A nanobody against a bacterial PqqD family protein

The surface covered by this nanobody lay mostly on the strands of its target, a bacterial PqqD family protein. It offered hydrophobic side chains, exposed backbone and scattered charges, with a loop and a helix at its edge. The structures and binding outcomes described here all came from computation, and none from experiment.

Target sequence: MATPARIATDTTLTISSDAVSTSTPGETVILDPASGKYFGLDGVGTRVWELLQTAPTYGTVVATIVDEYDVDADTCERDVRALLVDLRDRGLVRFEGESA

Starting nanobody: QVQLVESGGGLVQAGGSLRLSCAASGRTISNYLVAWFRQAPGKEREFVAAVIRSGGTMYADSVKGRFTISRDNAKNTVFLQMNSLKPEDTAVYYCAANEYDGSGYFSSDDGYWGQGTQVTVSS

Computed backbone of the complex, before any changes:
Amino acid sequence: MATPARIATDTTLTISSDAVSTSTPGETVILDPASGKYFGLDGVGTRVWELLQTAPTYGTVVATIVDEYDVDADTCERDVRALLVDLRDRGLVRFEGESA
Amino acid sequence: QVQLVESGGGLVQAGGSLRLSCAASGRTISNYLVAWFRQAPGKEREFVAAVIRSGGTMYADSVKGRFTISRDNAKNTVFLQMNSLKPEDTAVYYCAANEYDGSGYFSSDDGYWGQGTQVTVSS
């Protein structure tokens, strides 16, 4: 549980059409109407969520965050992957090729 | 650990107003998302409103335009102003909070919850 699952660079990432979110700069809250639960994102997580709106590849998301935030690439990849796996496990993001 | 106590519930006629308070102790709430949920008898708990750390808000469609969530960090308190109340707003109202702890994400499952305050709207 501590080590997030690997994601292939060319995996396409799509958000659930049912998720509703609101943001201010650097902060996001996502409501999942099916479960009635909320999820909060801040900082880099807010930017990742914005990028997901275009159904990007995993590699594109990581490269964009590394470029925009001038952060260590290995640390960035690990943190972005952990976030994405958590969002997938909660039903908010789908990795292309996975069953719904 | 943050502890939350709701207050301000009661009996009110349809069309009336109530203001709920969620008073926090143990920690300051300035670095927390705070939300209100409600649960009517025989129904699942449902989201009502949230205010994020910077003041952004989100509302369930059923309350949008009638309810206003706000935070007062100096009082360590979050409020829910409920106007134009309807019998279907009758429920126990709970506040919940999550700290922005640097992990980049959190969920309501991992939050702290109050014990609730009853709101009853008579027709």
């Amino acid at each position: 549980m501590a080590t997030p699952a690997r994601i292939a660079t060319d995996t396409t990432l799509t958000i659930s059409s049912d998720a509703v979110s609101t943001s201010t700069p650097g902060e996001t809250v996502i409501l999942d109407p099916a479960s009635g639960k909320y999820f909060g994102l801040d900082g880099v997580g807010t930017r990742v969520w914005e990028l997901l709106q275009t159904a990007p590849t995993y590699g594109t998301v990581v490269a964009t965050i590394v470029d925009e935030y001038d952060v260590d690439a290995d640390t960035c990849e690990r943190d972005v992957r952990a976030l994405l796996v958590d969002l997938r496990d909660r039903g908010l993001v789908r990795f292309e090729g996975e069953s719904a | 650990q943050v502890q939350l106590v709701e207050s301000g519930g009661g009996l009110v006629q349809a069309g009336g107003s109530l203001r709920l308070s969620c008073a926090a102790s143990g920690r300051t709430i300035s670095n927390y998302l705070v939300a209100w949920f409600r649960q009517a008898p025989g129904k699942e708990r449902e989201f009502v409103a949230a205010v994020i750390r910077s003041g952004g808000t989100m509302y369930a469609d059923s309350v949008k335009g009638r309810f206003t969530i706000s935070r007062d960090n100096a009082k360590n308190t979050v409020f829910l102003q409920m106007n134009s109340l309807k019998p279907e707003d009758t429920a126990v109202y709970y506040c919940a909070a999550n700290e922005y702890d640097g992990s980049g994400y959190f969920s309501s499952d991992d939050g702290y919850w109050g014990q609730g305050t009853q709101v009853t709207v008579s027709s």

Residues are numbered sequentially along each chain, without an antibody numbering scheme. In the starting model, the binder's CDR2 loop covered one side of the site. I52 and M58 lay against target V29, S54 hydrogen-bonded to target T24 and E27, and R53 formed a salt bridge with that same glutamate. The binder's CDR3 ran along a target strand, with backbone hydrogen bonds from G104, F106 and S108 to target D42, G40 and Y38, respectively. Binder L33, A35, F37 and F47 gathered around target Y38, and binder D109 paired with target K37. A script chose the swaps, and each variant was built on and compared with the running best, initially this starting design.

S54G, in CDR2, came out level with the start in the prediction. Removing the serine hydroxyl cost the side-chain hydrogen bonds to target T24 and E27, while the backbone bond to E27 survived. The hydroxyl seemed dispensable in this pose, but the swap brought no gain and was not kept.

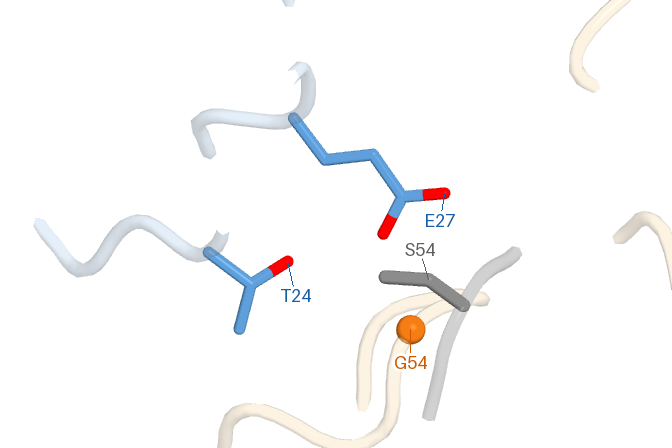
S54G beside target T24 and E27, with the old side chain in gray, the new one in orange and target residues in blue. Here and below, any dashes link polar atoms that lie close in one sampled model; only those that persist from model to model count as bonds in the text.

F106R+S108D, both in CDR3, also finished about even. The arginine had no lasting contact where phenylalanine had lain on target Y38 and G40, and the aspartate only grazed target K37. Both positions lost their backbone pairing, but the binder shifted and its T57 found a backbone hydrogen bond to target T22. That rearrangement may have offset the losses.

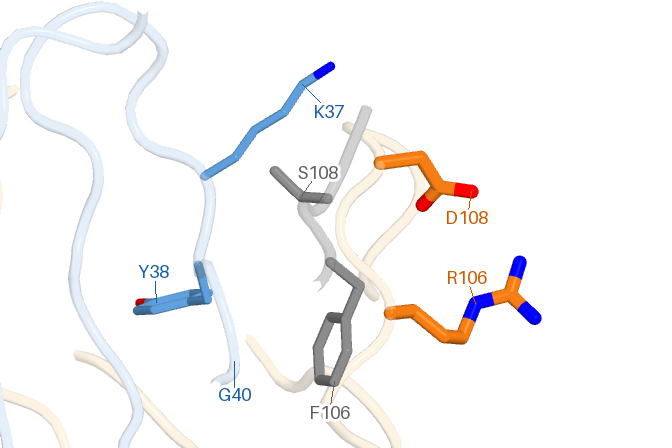
F106R+S108D near target K37, Y38 and G40.

S54G+Y105F made no clear difference to the prediction. Glycine again kept only the backbone bond to target E27. At CDR3 position 105, tyrosine had rested on target L83, whereas phenylalanine reached target F39, L41, L87 and R90. This largely hydrophobic patch suited a plain aromatic ring, though binder F47 meanwhile left target Y38.

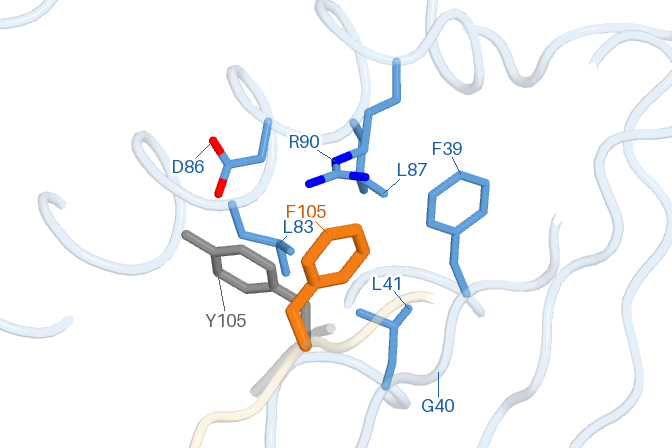
Y105F among target F39, L41, L83, L87 and R90.

L33F+S54Y+Y105S came out neither ahead nor behind. In CDR1, F33 covered target V29 and Y38 as leucine had. Y54 leaned on target E27 without serine's hydrogen bonds, and the small S105 touched target F39 instead of L83. Binder A35 and F47 slipped off target Y38, while binder F37 gained target G36, so the changes may have roughly cancelled.

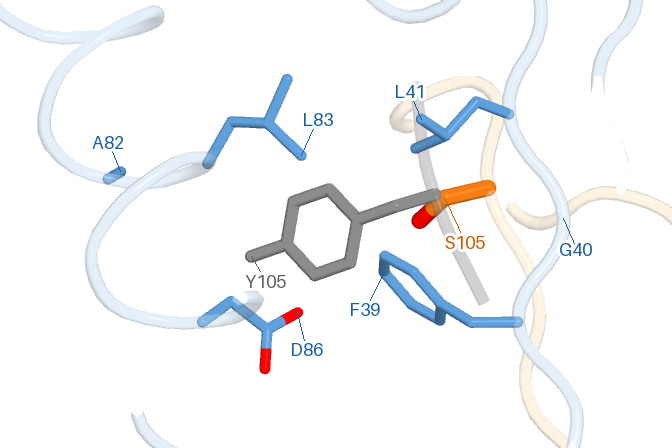
Y105S near target F39, L41 and L83.

With S54N+A96I, the prediction stayed about where it was. Asparagine retained a hydrogen bond to target E27 but not to T24. At the base of CDR3, the larger I96 settled against target Y38, which alanine had scarcely reached. The added packing did not make the pair an improvement.

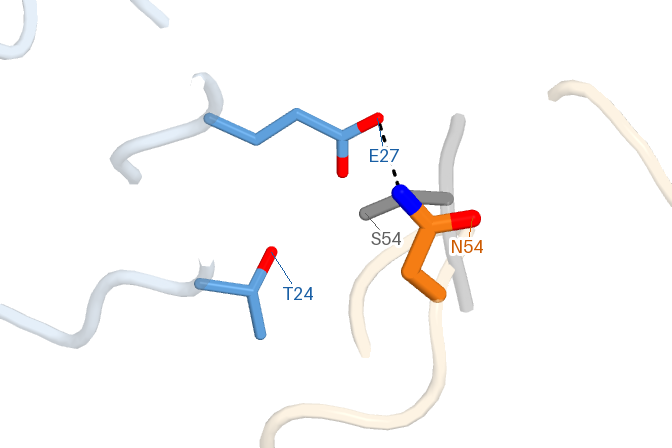
S54N beside target T24 and E27.

L33A+Y100W+S107T was likewise a draw. Shortening L33 gave up target V29 and most of the contact with target Y38. In CDR3, the broad W100 ring extended beyond target D42 to E27, G40 and L41 and hydrogen-bonded to the L41 backbone, while T107 stayed on target F39. Contact gained in one loop may have balanced contact lost in the other.

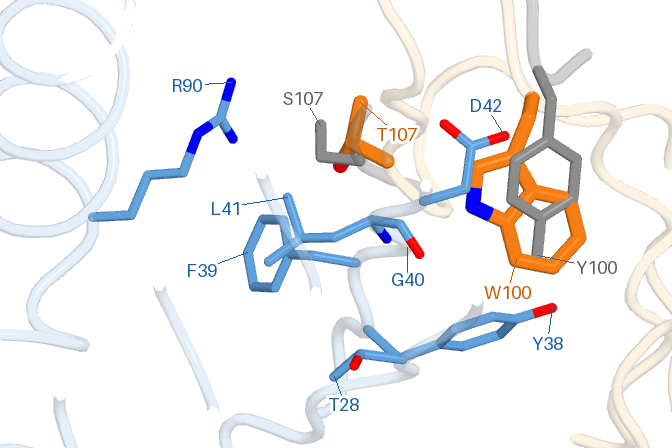
Y100W+S107T near target F39, G40, L41 and D42.

Y105H+S107Y ended level too, leaving the start as the running best. Histidine gave up the packing on target L83 and only brushed nearby residues. Y107 kept target F39, reached R90 and hydrogen-bonded to D86, so one aromatic side chain approached the target helix as the other withdrew.

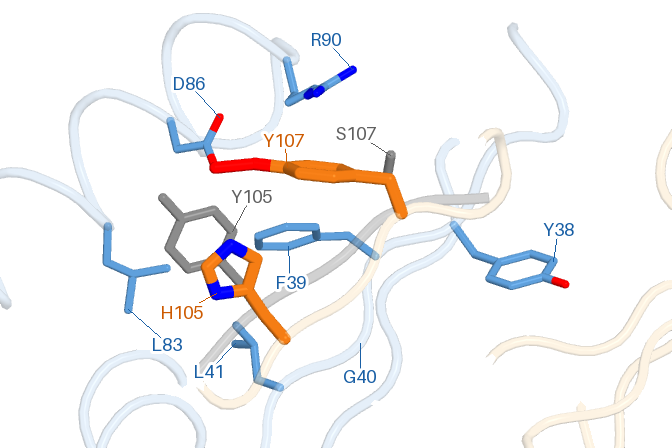
Y105H+S107Y near target F39, L83, D86 and R90.

G56Y+F106W+D109Q came out behind in the prediction and was dropped. It added bulk at a CDR2 glycine with no steady contact, enlarged the ring lying on target Y38 and G40, and removed the charge that had paired with target K37. No reliable pose emerged, so the loss could not be traced to any one swap.

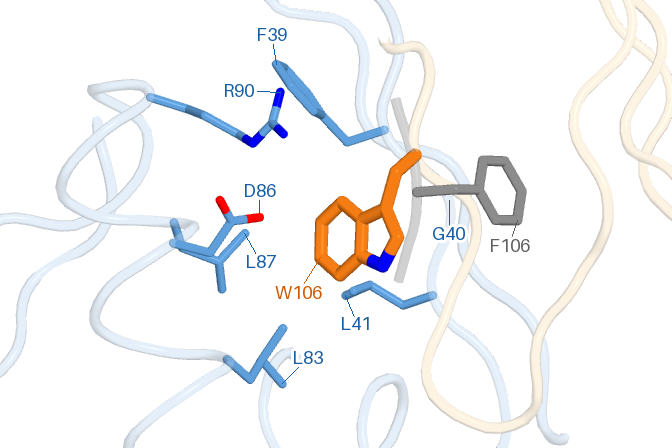
F106W laid onto the earlier design's pose, near target F39, G40, L41 and R90.

S103P, in CDR3, came out far ahead in the prediction and became the running best. Serine had made no lasting contact, whereas proline rested against target D42, and the binder moved. In the new pose, binder F106 paired its backbone with target Y38 instead of G40, and binder Y105 lay on target F39 and R90. In CDR2, S54 gained packing on target T24, T57 a backbone hydrogen bond to target T22, and M58 contact with target Y38. Binder L33 left target V29, and binder A35 and F37 lost their packing on target Y38. Because proline restricts the backbone, it plausibly shaped CDR3 for this alignment, which may have mattered more than its own contact.

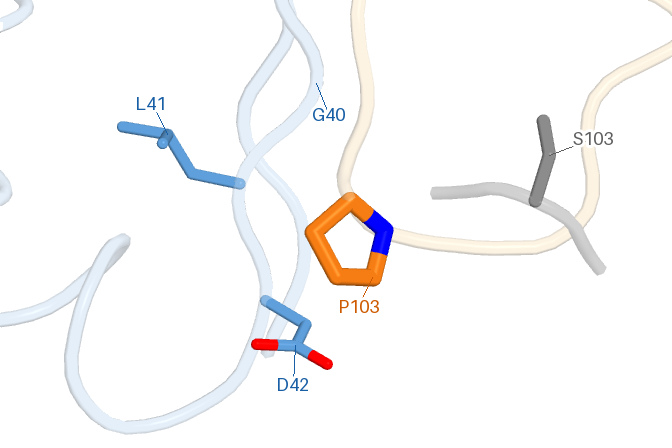
S103P near target G40, L41 and D42, with the old binder laid onto the new pose.

M58Q+S107N fell far behind that new running best, and the model could not place it with confidence. M58 had spread across target V20, S21, V29 and Y38, while S107 had only skimmed target G36 and K37. Putting a polar amide on a mostly hydrophobic patch seemed the likelier problem, though neither swap was tested alone.

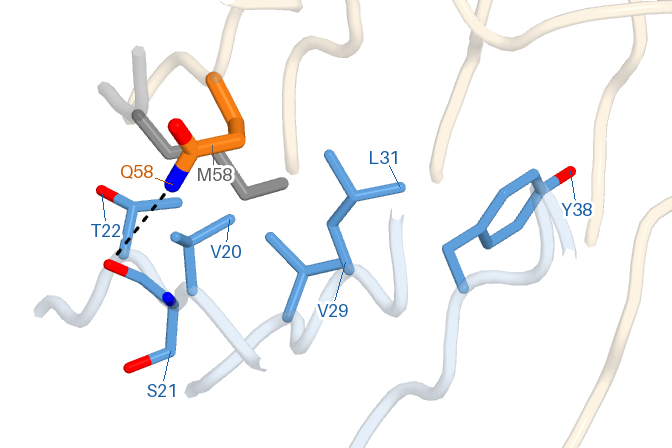
M58Q among target V20, S21, T22, V29, L31 and Y38.

Y105R came out well behind in the prediction, a large loss. Tyrosine had lain on target F39 and R90; arginine went instead to target L41 and L83 and formed a salt bridge with D86. The pose shifted, binder P103 left target D42, and the starting contacts of binder L33, A35 and F37 returned. A positive charge may have been unwelcome beside target R90, and the new salt bridge did not compensate.

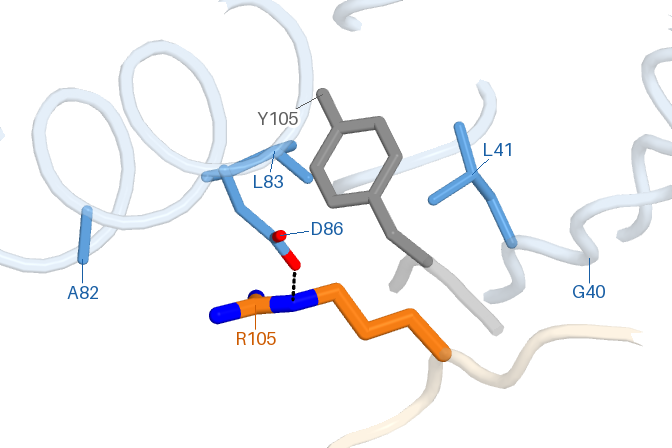
Y105R near target L41, L83 and D86, with the old binder laid onto the new pose.

I52L, in CDR2, also landed behind, though less severely. Leucine kept target E27 and V29 but lost T22. The CDR2 contacts that had arrived with P103 disappeared, including the bond from binder T57 to target T22. Since the two side chains are the same size, isoleucine's branching close to the backbone probably gave the better fit.

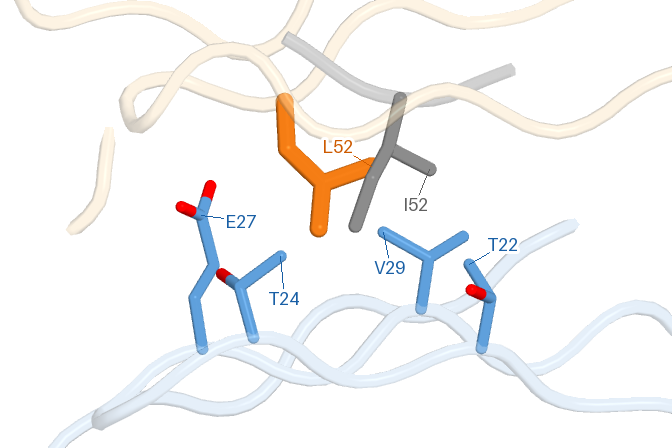
I52L among target T22, T24, E27 and V29.

P103I put the design far behind in the prediction. Isoleucine hardly reached target D42, and the binder shifted, losing CDR2 contacts with target T22 and T24 and regaining the starting ones around Y38. A hydrophobic side chain alone was evidently no substitute for proline.

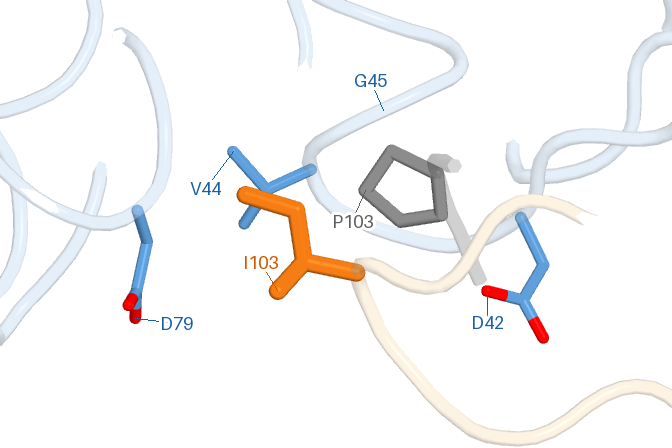
P103I near target D42, V44, G45 and D79, with the old binder laid onto the new pose.

L33V+P103S+Y105N trailed the running best. V33 touched target V29 instead of Y38, the restored serine had no steady partner, and N105 moved to target L41 from the tyrosine's place on F39 and R90. Losing proline could account for the setback, given the earlier comparison with serine, but the other swaps may have contributed.

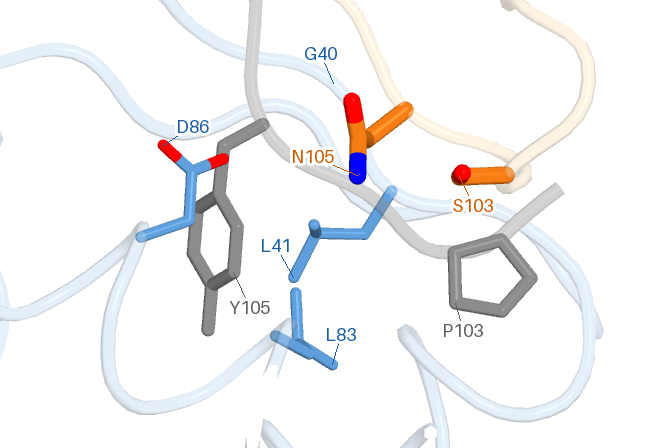
P103S+Y105N near target G40, L41, L83 and D86, with the old binder laid onto the new pose.

For P103H, the prediction came out far behind. Histidine found no lasting contact in place of proline's on target D42, and CDR2 again lost contacts with target T22 and T24. Serine, isoleucine and histidine differ widely, yet all fell short, which pointed to proline's backbone constraint as the useful property. P103 stayed.

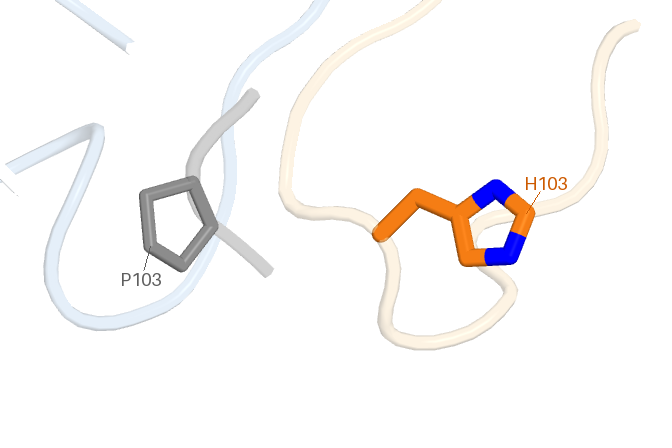
P103H, with the old binder laid onto the new pose and no target residue close enough to be drawn.

Y105E+F106W came out ahead in the prediction and took over as the running best. Glutamate kept the contact with target F39 and formed salt bridges with target K37 and R90. Tryptophan preserved the backbone pairing and packing with target Y38 and extended to V29 and G40. An acid between these basic residues made chemical sense, especially after the arginine result, but the gain belonged to the pair.

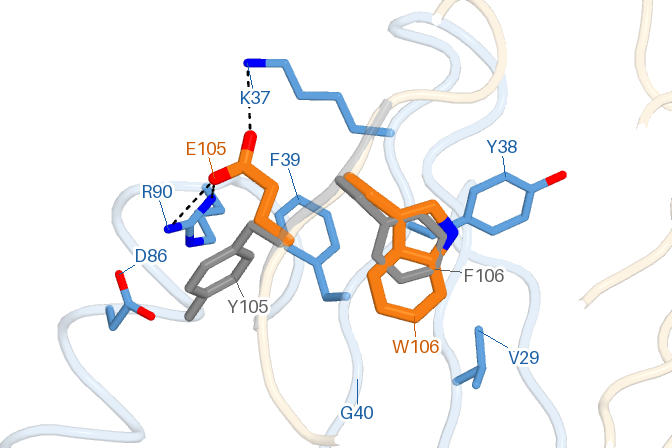
Y105E+F106W among target V29, K37, Y38, F39, G40 and R90.

S54G+W106F dropped far behind in the prediction. Glycine lost the hydrogen bonds to target T24 and E27. The pose shifted, with F106 lying on target L31 and Y38 and pairing its backbone with G36 instead of Y38, while binder P103 left target D42. S54G had been harmless at the start, so the hydroxyl may have mattered more in the newer arrangement, although the smaller ring could have shared the blame.

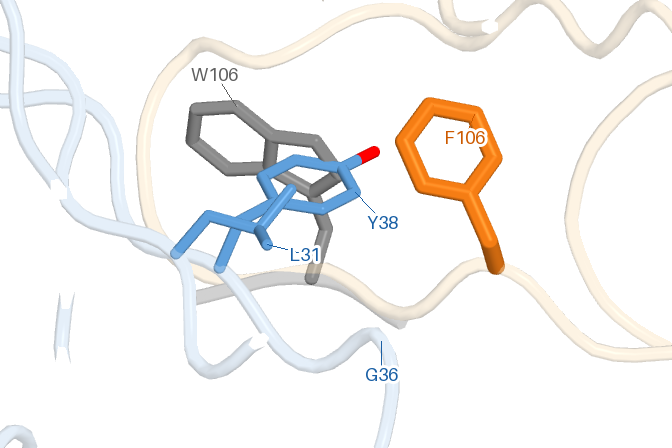
W106F near target L31, G36 and Y38, with the old binder laid onto the new pose.

W106F+S108A+G111A moved ahead in the prediction and became the running best. F106 gave up tryptophan's reach to target V29 and G40 but remained paired with Y38. A108 kept the backbone pairing with target G36 while losing serine's side-chain bond there and its packing on target Y38. Later in CDR3, position 111 had no steady target contact before or after. Binder E105 gained packing on target R90, but the contacts did not readily explain the improvement; the alanines may have favored a suitable loop shape. Phenylalanine's acceptability here made S54G the stronger suspect in the preceding variant.

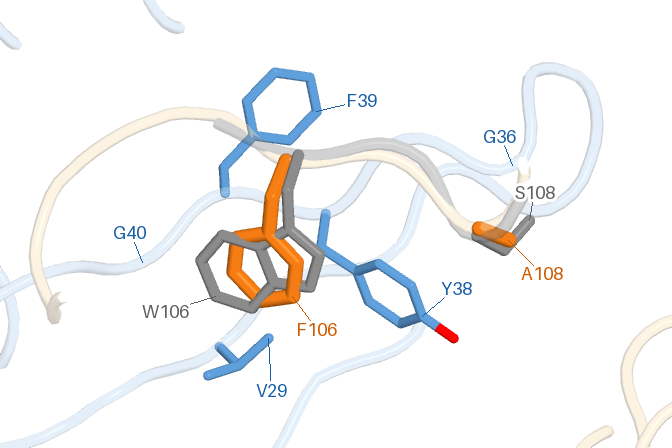
W106F+S108A near target V29, G36, Y38, F39 and G40.

A35P+S54P came out far behind in the prediction and was discarded. In CDR1, P35 only grazed target Y38, as alanine had. P54 lost the hydrogen bonds to target T24 and E27, as might be expected of a residue with neither a hydroxyl nor a backbone NH, and binder M58 left target Y38. Proline could also have disturbed the nanobody's fold at position 35, so the cause remained uncertain.

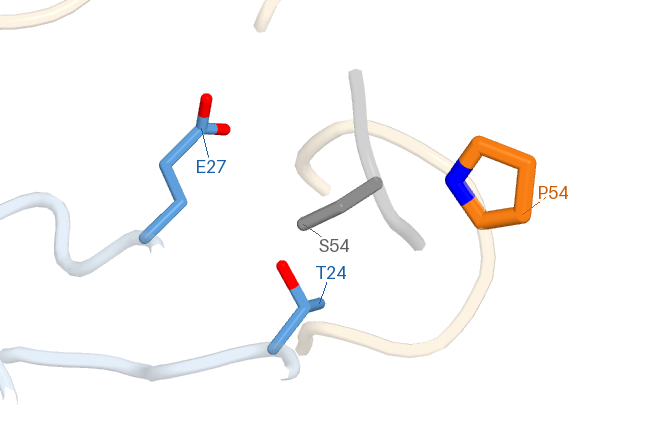
S54P beside target T24 and E27.

The best design overall carried S103P+Y105E+S108A+G111A, with position 106 back at its original phenylalanine. It came out far ahead of the start in the prediction, with a confidently modelled interface.

Final nanobody: QVQLVESGGGLVQAGGSLRLSCAASGRTISNYLVAWFRQAPGKEREFVAAVIRSGGTMYADSVKGRFTISRDNAKNTVFLQMNSLKPEDTAVYYCAANEYDGPGEFSADDAYWGQGTQVTVSS

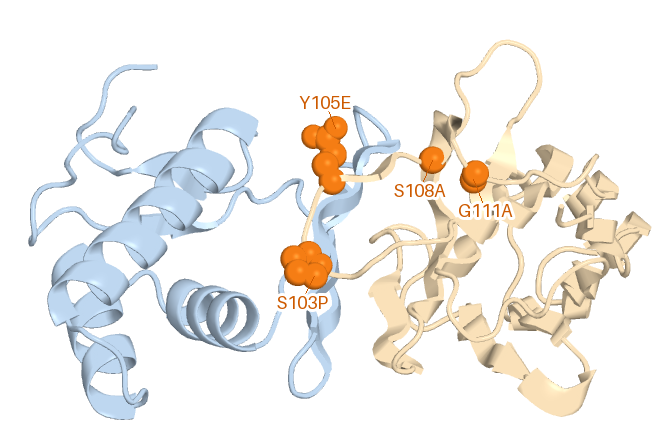
The whole final complex, with the target in pale blue, the binder in pale orange and side chains that differ from the start as orange spheres.

Against this target, the predictions favored a CDR3 running along the exposed strand, with the backbones of binder G104, F106 and A108 paired to target G40, Y38 and G36. Proline at binder 103, beside target D42, had the clearest support from single swaps. They also favored designs with glutamate at binder 105, between target K37 and R90, and an aromatic ring at binder 106 on target Y38, where phenylalanine sufficed. The alanines at binder 108 and 111 were supported only as part of a combination.

In CDR2, the favored arrangement had a beta-branched I52 on target T22, E27 and V29, and a flexible, hydrophobic M58 across target V20, L31 and Y38. Around them, binder R53 supplied a positive charge for target E27, S54 a small hydroxyl for target T24 and E27, and T57 a backbone bond to target T22. The predictions argued against replacing binder P103, or placing arginine at 105 or leucine at 52. Less directly, they argued against a polar residue at binder 58 and against losing S54 once this pose was established. Extra contacts alone did not guarantee stronger predicted binding, and the favored designs kept both loops seated together.